# Designing a minibinder against a YlxP-like protein

A surface made largely of β-strands poses a problem of fit: a helical binder must cover its hydrophobic side chains while leaving nearby polar groups with water or a new partner. Here that surface belonged to a YlxP-like protein from Nitrospirota, and the binder had 63 residues.

Target sequence: MSERGAMLGLCTVELFLPNGHSLKEKRQILHSLKDRLRKLNVSVAEVGDQDLWQKALLGIACVSNERAHVTSVLDQALNVIRGVPTLEVLQSRIELL

Starting binder: MLEEYLEELKELAKGKSKRAQILVEVLEEEYANIVANPDKENKKRADMLEEFLKKQIEIYKKS

A model of the two together, with the target as the first chain:
């Protein structure tokens, strides 16, 4: 029986944009970030703080039957986010479901 | 069908925790990414997503 069925890694990331002055500017930054993250075969959605110029809450998901793959990919995604100079990571959390 | 499982989970998650709502949002994005580019890799993602959705639906029905 499959004890290694599909699982989902969920990474929730709270972002701060210290120089944000508009939703348009935030949208441009997040669009570029989402494009980079898609190259890692993760799914990315803005799941909160949509009205705020200087904050964003992102949900990042990876579905796989290999736990090591999920944790590795989500760690890579966080590293990509941490490398964006216009953003600051306030909090992040990884859960395996 | 994958879309039907996603809609069922979305209904079961209504009025539940913020975490359940976040989960639905990322799963909707996963579905959208899969259908936007139906290649061999995304077919495997679709199979895994379907299996995951079936498990979540069972969990939410029991809660």
């Amino acid at each position: 029986m499959s004890e290694r069925g599909a699982m989902l890694g969920l990474c929730t990331v709270e972002l701060f944009l210290p120089n944000g002055h508009s939703l348009k500017e935030k949208r441009q930054i997040l669009h570029s970030l989402k494009d980079r993250l898609r190259k890692l075969n993760v799914s990315v959605a803005e799941v909160g703080d949509q009205d705020l110029w200087q904050k964003a809450l992102l949900g990042i998901a990876c579905v796989s039957n290999e736990r090591a793959h999920v944790t590795s990919v989500l760690d890579q995604a966080l590293n990509v986010i941490r490398g964006v100079p216009t953003l600051e990571v306030l909090q992040s959390r990884i859960e395996l479901l | 069908m994958l879309e039907e499982y996603l809609e069922e989970l979305k209904e079961l998650a209504k009025g539940k925790s913020k975490r359940a709502q976040i989960l639905v949002e990322v799963l909707e994005e996963e579905y959208a990414n899969i259908v936007a580019n139906p290649d061999k890799e995304n077919k495997k993602r679709a199979d895994m997503l379907e299996e995951f959705l079936k498990k979540q639906i069972e969990i939410y029905k029991k809660s």

Every structure and binding effect described here was computed rather than measured. The binder met the target through its helices 2 and 3. Each variant was made from, and compared with, the incumbent, meaning the best design up to that point.

## E29Q

According to the structural model, E29Q left binding essentially unaffected, and the incumbent stayed. In helix 2, E29 had formed a salt bridge with target R38 and touched target S43 and V44. Glutamine kept only the S43 contact, suggesting that the charge was dispensable.

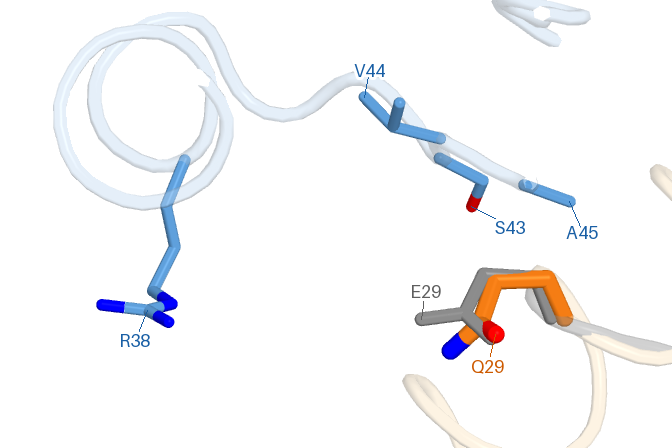
E29Q is shown with the old side chain gray, the new one orange, and target R38, S43, V44 and A45 blue. Here and below, any dashes link polar atoms that lie close in one sampled model; a bond that most other predictions lack is treated as absent in the text.

## E51M

On a quick pass, E51M seemed neutral for predicted binding and was not kept. This helix 3 position traded target A6 for neighboring G5, a loop residue that offered methionine little surface to cover.

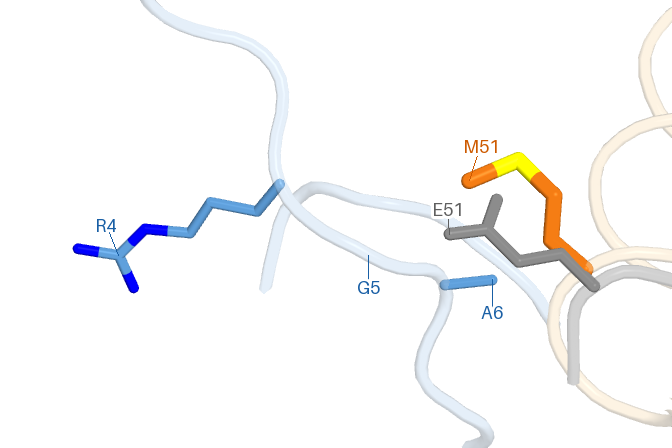
E51M is shown beside target R4, G5 and A6.

## L23Y

Relative to the incumbent, L23Y was predicted to be highly detrimental to binding and was dropped. Tyrosine in helix 2 kept leucine's contacts with target L8 and L97 and reached target L10, which binder I22 and V26 then lost. The larger ring probably crowded its neighbors away.

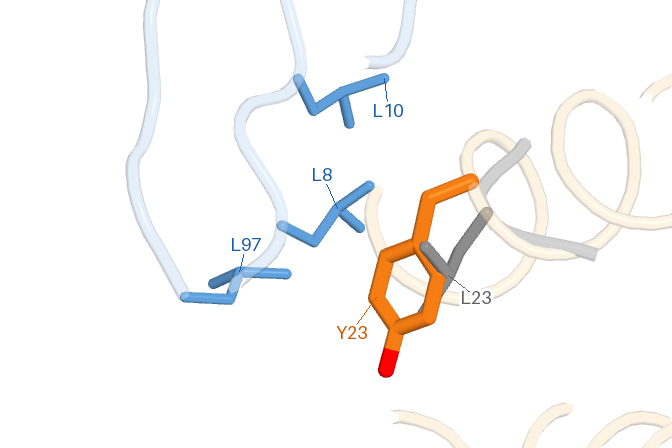
L23Y appears with target L8, L10 and L97.

## E29I, R45V, E51K and F52L

The binder with E29I, R45V, E51K and F52L was expected to bind far less avidly than the incumbent and was discarded. Originally, E29 had paired with target R38, and F52 in helix 3 had covered target M7, L8 and L97. The variant could not be placed reliably on the target, leaving the cause unresolved.

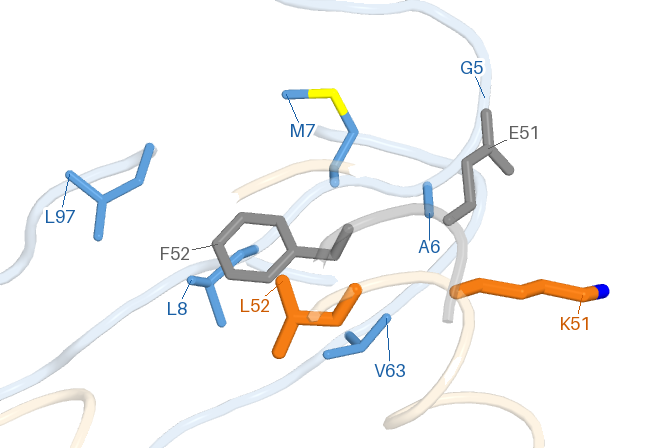
F52L and E51K are shown near target G5, A6, M7, L8 and L97.

## R19S

Following R19S, the target was predicted to be bound less well, so arginine stayed. From helix 2, R19 had formed a salt bridge with target E95 and rested against target L97. Short, uncharged serine hardly reached E95, which plausibly explained the loss.

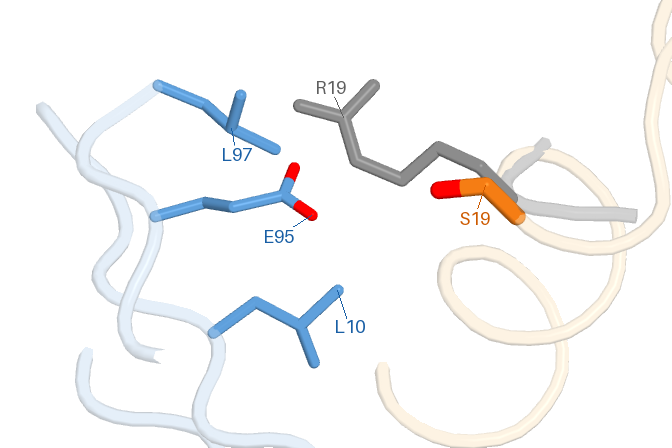
R19S is drawn with target L10, E95 and L97.

## R45Y

Frankly, R45Y looked like a step backward in the model and was not kept. R45, in helix 3, had only grazed target N41 and S43. Tyrosine settled against target V63, while binder E29 and N33 lost their contacts with S43, perhaps a poor exchange.

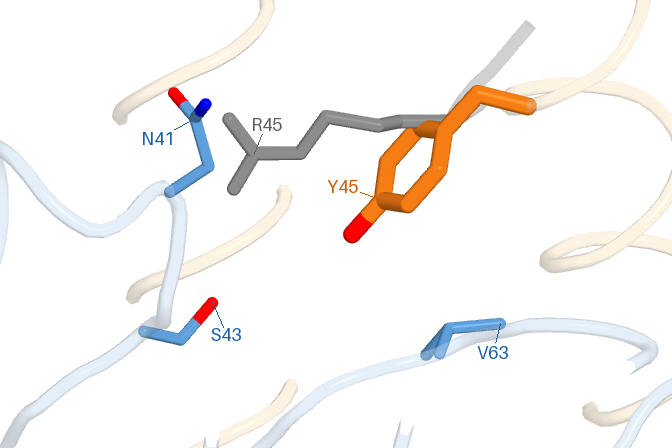
R45Y appears beside target N41, S43 and V63.

## E29L

According to the model, E29L greatly decreased binding, and it was rejected. Leucine lay against target V44 and A45, without the salt bridge to target R38. Since uncharged glutamine had been tolerated, the likelier problem was a branched hydrocarbon in a partly polar spot.

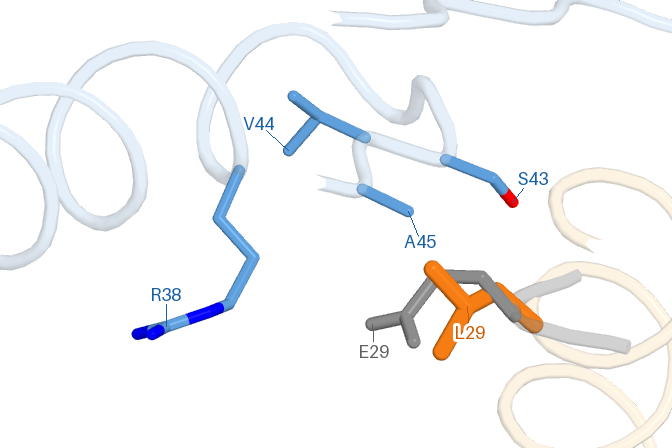
E29L is shown with target R38, S43, V44 and A45.

## I22Y

At first glance, I22Y seemed binding-neutral in the prediction, and isoleucine stayed. This helix 2 position kept target V47 and exchanged target L10 for L57, while binder R19 picked up L10. There was apparently room for a ring, but no reward.

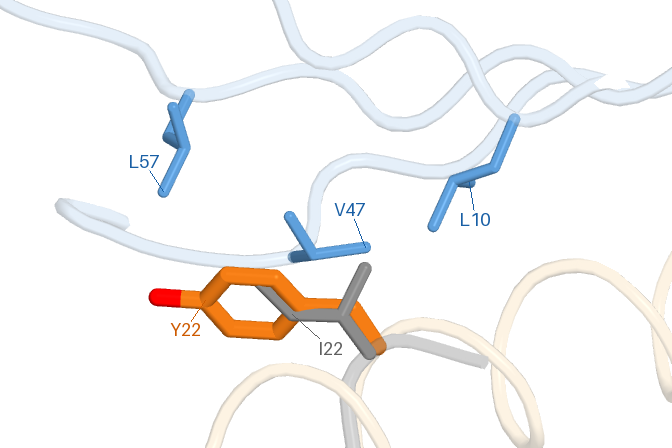
I22Y is drawn beside target L10, V47 and L57.

## L23A

L23A was predicted to be beneficial for binding and became the incumbent. Leucine had pressed against target L8 and L97, whereas alanine scarcely met them, and binder R45 gained a hydrogen bond to target S43. Together with L23Y, this suggested that a small side chain here let the binder seat better.

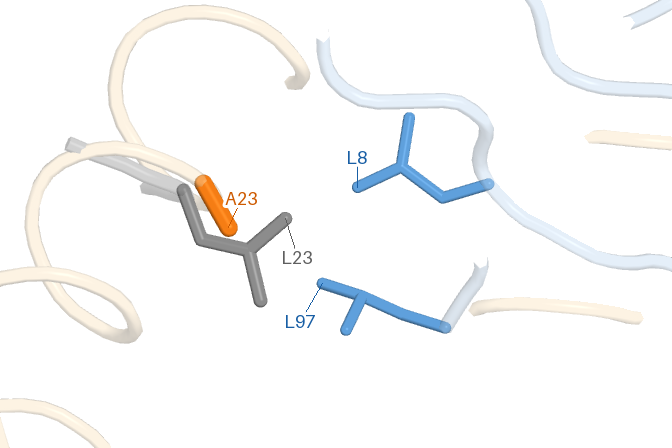
L23A appears with target L8 and L97.

## L27Y

The binder with L27Y was expected to bind far less avidly than the incumbent and was set aside. Both side chains reached target L8 from helix 2, but binder R45 lost its new hydrogen bond and binder R19 approached the likewise positive target R93. The added bulk may have shifted the interface.

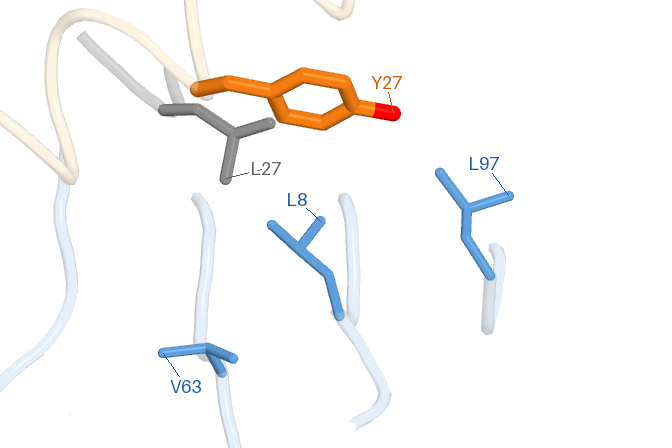
L27Y is shown near target L8, V63 and L97.

## R19K, E30N, N33H and R45L

Following R19K, E30N, N33H and R45L, predicted binding was far worse, and the incumbent stood. Lysine preserved the salt bridge to target E95. Binder positions 30, 33 and 45 all lost hydrogen bonds to target S43, with N30 bonding instead to target R38 and the V44 backbone. Losing those S43 bonds may have been costly, though no change was isolated.

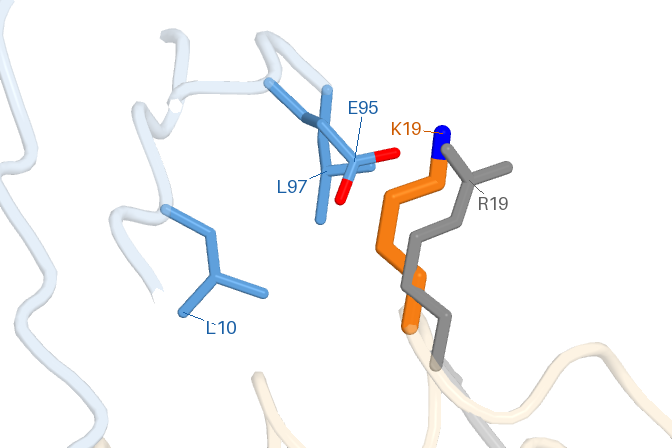
R19K is drawn with target L10, E95 and L97.

## K55R

In plain terms, K55R looked like a wash in the model and was not adopted. Both long, positive side chains donated a hydrogen bond from helix 3 to the backbone of target A6.

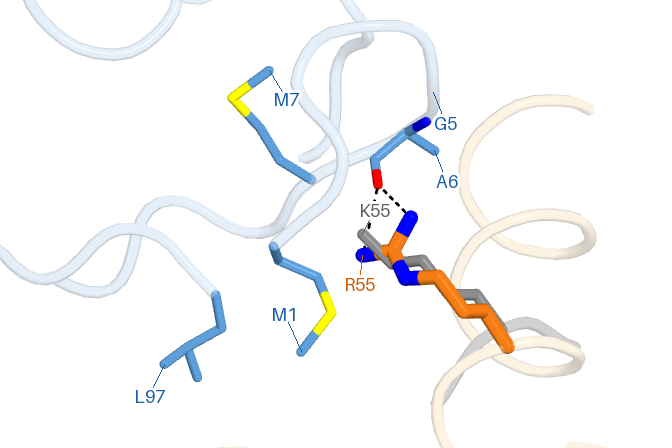
K55R appears beside target G5, A6, M7 and L97.

## R19M, E25P, E29R and F52H

According to the model, R19M, E25P, E29R and F52H together sharply decreased binding, and none was kept. No dependable complex emerged, so contacts could not explain the result. Chemically, methionine could not replace the salt bridge to target E95, and proline risked distorting helix 2 where E25 had met target V47.

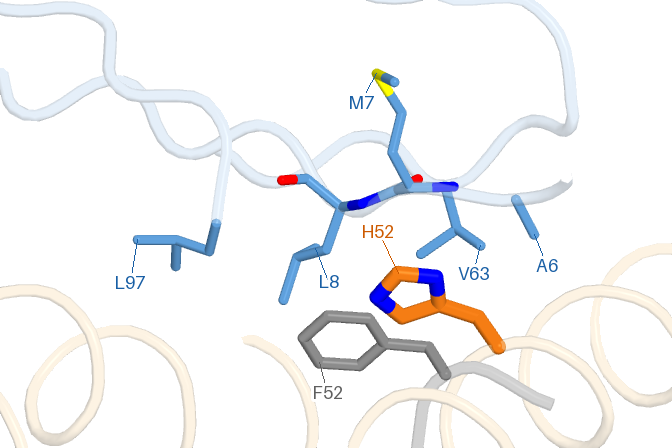
F52H is shown with target A6, M7, L8, V63 and L97.

## E29Q, E30M, N33D and K55R

On a quick reading, E29Q, E30M, N33D and K55R seemed to help predicted binding, and all four joined L23A in the incumbent. Where E30 had hydrogen-bonded to target S43, flexible, nonpolar methionine stretched from helix 2 across target S43, A61, C62 and V63. Binder D33 maintained a hydrogen bond to S43, Q29 made only glancing contact, and R55 added a bond to the backbone of target L97.

E29Q and K55R had each been neutral in earlier backgrounds. The wider coverage by M30 was therefore a plausible contributor, but the gain could be assigned only to the combination.

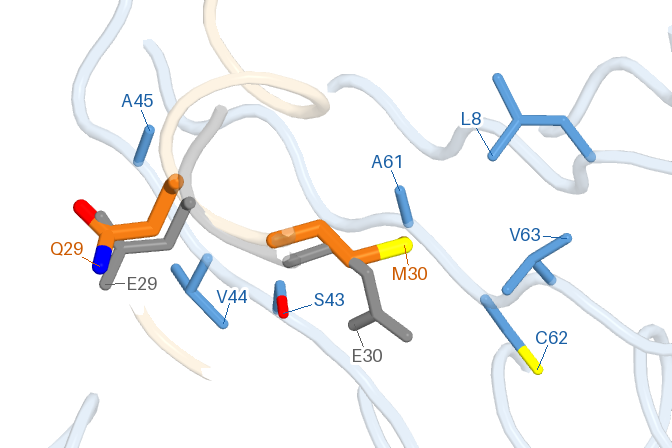
E30M and E29Q are drawn with target S43, V44, A45, A61, C62 and V63.

## R19D, M30V, R45T and L49G

The set R19D, M30V, R45T and L49G was predicted to be strongly detrimental and was dropped. Binder position 19 switched its salt bridge from target E95 to R93, valine retained only target S43 from methionine's patch, and threonine lost arginine's hydrogen bonds to target N41 and S43. Glycine may also have loosened helix 3. Any of these could have mattered.

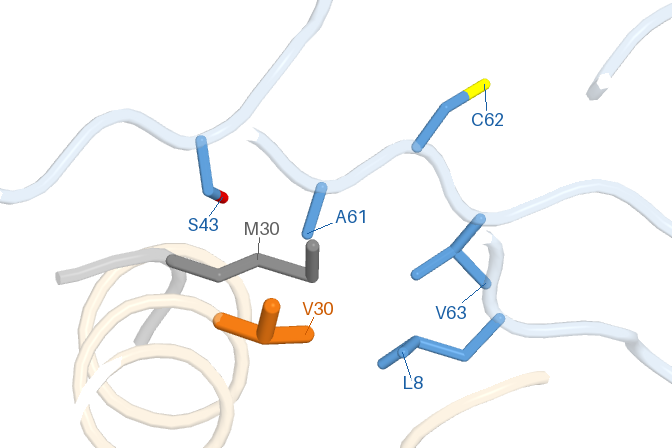
M30V appears near target S43, A61, C62 and V63.

## I22L, Q29F, R45Y and L49A

The binder with I22L, Q29F, R45Y and L49A was expected to bind much less avidly, so the incumbent remained. L22 added target T12 and F29 leaned on target A45, while Y45 left target N41 and S43 for V63. The changes at 29 and 45 echoed earlier unfavorable ones, although their shares could not be separated.

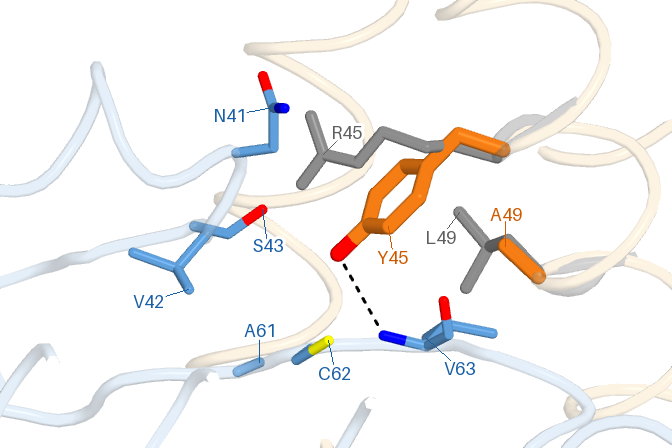
R45Y and L49A are shown with target N41, S43 and V63.

## E25K, L27G, D33S and F52L

Following E25K, L27G, D33S and F52L, the modelled target was bound far worse, and the variant was rejected. K25 still touched target V47, but G27 lost target L8, S33 lost target S43, and L52 gave up target L97 while gaining A6 and V63. Shrinking several interface side chains at once probably spoiled the fit.

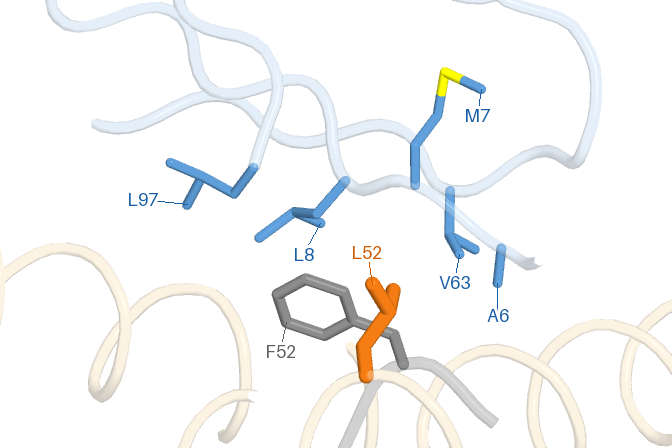
F52L is drawn beside target A6, M7, L8, V63 and L97.

## V26L, L27M, M30D and R45S

Candidly, the variant with V26L, L27M, M30D and R45S looked like a large step backward in the prediction and was discarded. V26, in helix 2, had fitted against target G59, I60 and A61; leucine lost A61 and spread toward target V44 and V47. D30 paired with target R38, and S45 lacked arginine's hydrogen bonds. The whole binder sat differently, obscuring individual effects.

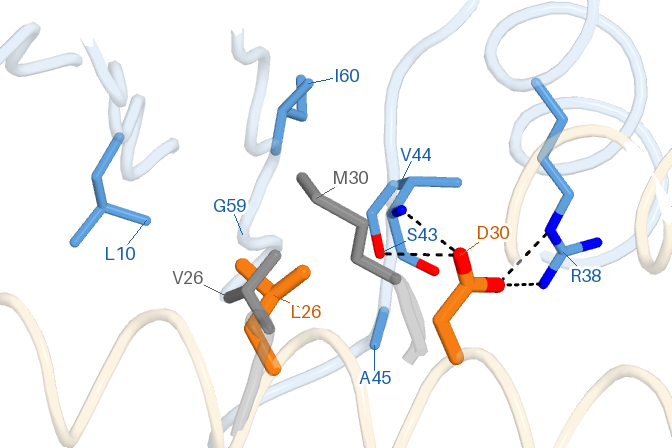
V26L and M30D appear with target R38, S43, V44, A45, G59 and I60.

## R45A

According to the structural model, R45A decreased binding, and arginine was retained. Alanine could not hydrogen-bond to target N41 and S43 and merely brushed target V63, while binder R19 left target L10 and neared the positive target R93. This single change suggested that R45 helped hold the binder in position.

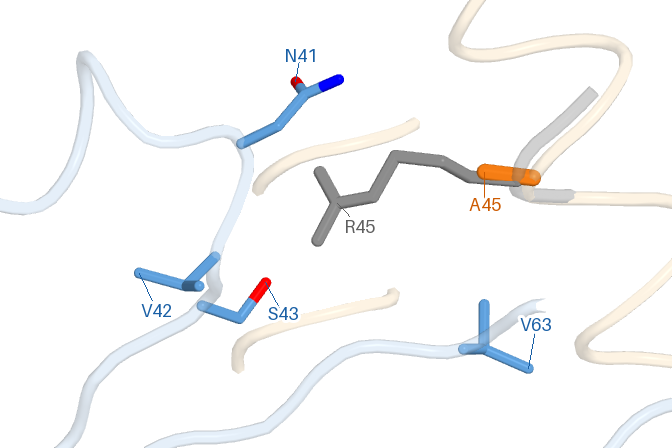
R45A is shown near target N41, V42, S43 and V63.

## The final design and what this target wants

The best design carried L23A, E29Q, E30M, N33D and K55R. It was predicted to bind far better than the start, with a confidently modelled interface.

Final binder: MLEEYLEELKELAKGKSKRAQIAVEVLEQMYADIVANPDKENKKRADMLEEFLKRQIEIYKKS

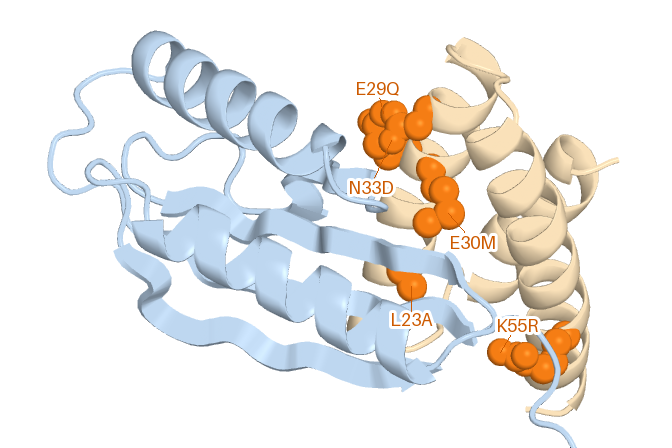
The final complex is shown with the target pale blue, the binder pale orange, and side chains that differ from the start as orange spheres.

The predictions favored a closely fitted hydrophobic center. Binder V26 and M30 covered the target strand from G59 to V63, binder L27 and F52 met target L8, and binder M48 spanned target A6 and V63 to N65. Support for these side chains came mostly from contacts and grouped changes. Single changes gave clearer evidence on size, favoring small alanine at binder position 23 and leucine over tyrosine at 27.

Around that center, the predictions favored polar side chains: arginine at 19 for target E95, arginine at 45 for target N41 and S43, glutamate or glutamine at 29 and, less certainly, a residue at 33 able to hydrogen-bond to target S43. Binder positions 22, 51 and 55 tolerated the single changes tried. The models argued against bulky rings at 23 or 27, hydrophobic residues at 29, and giving up the arginines at 19 and 45.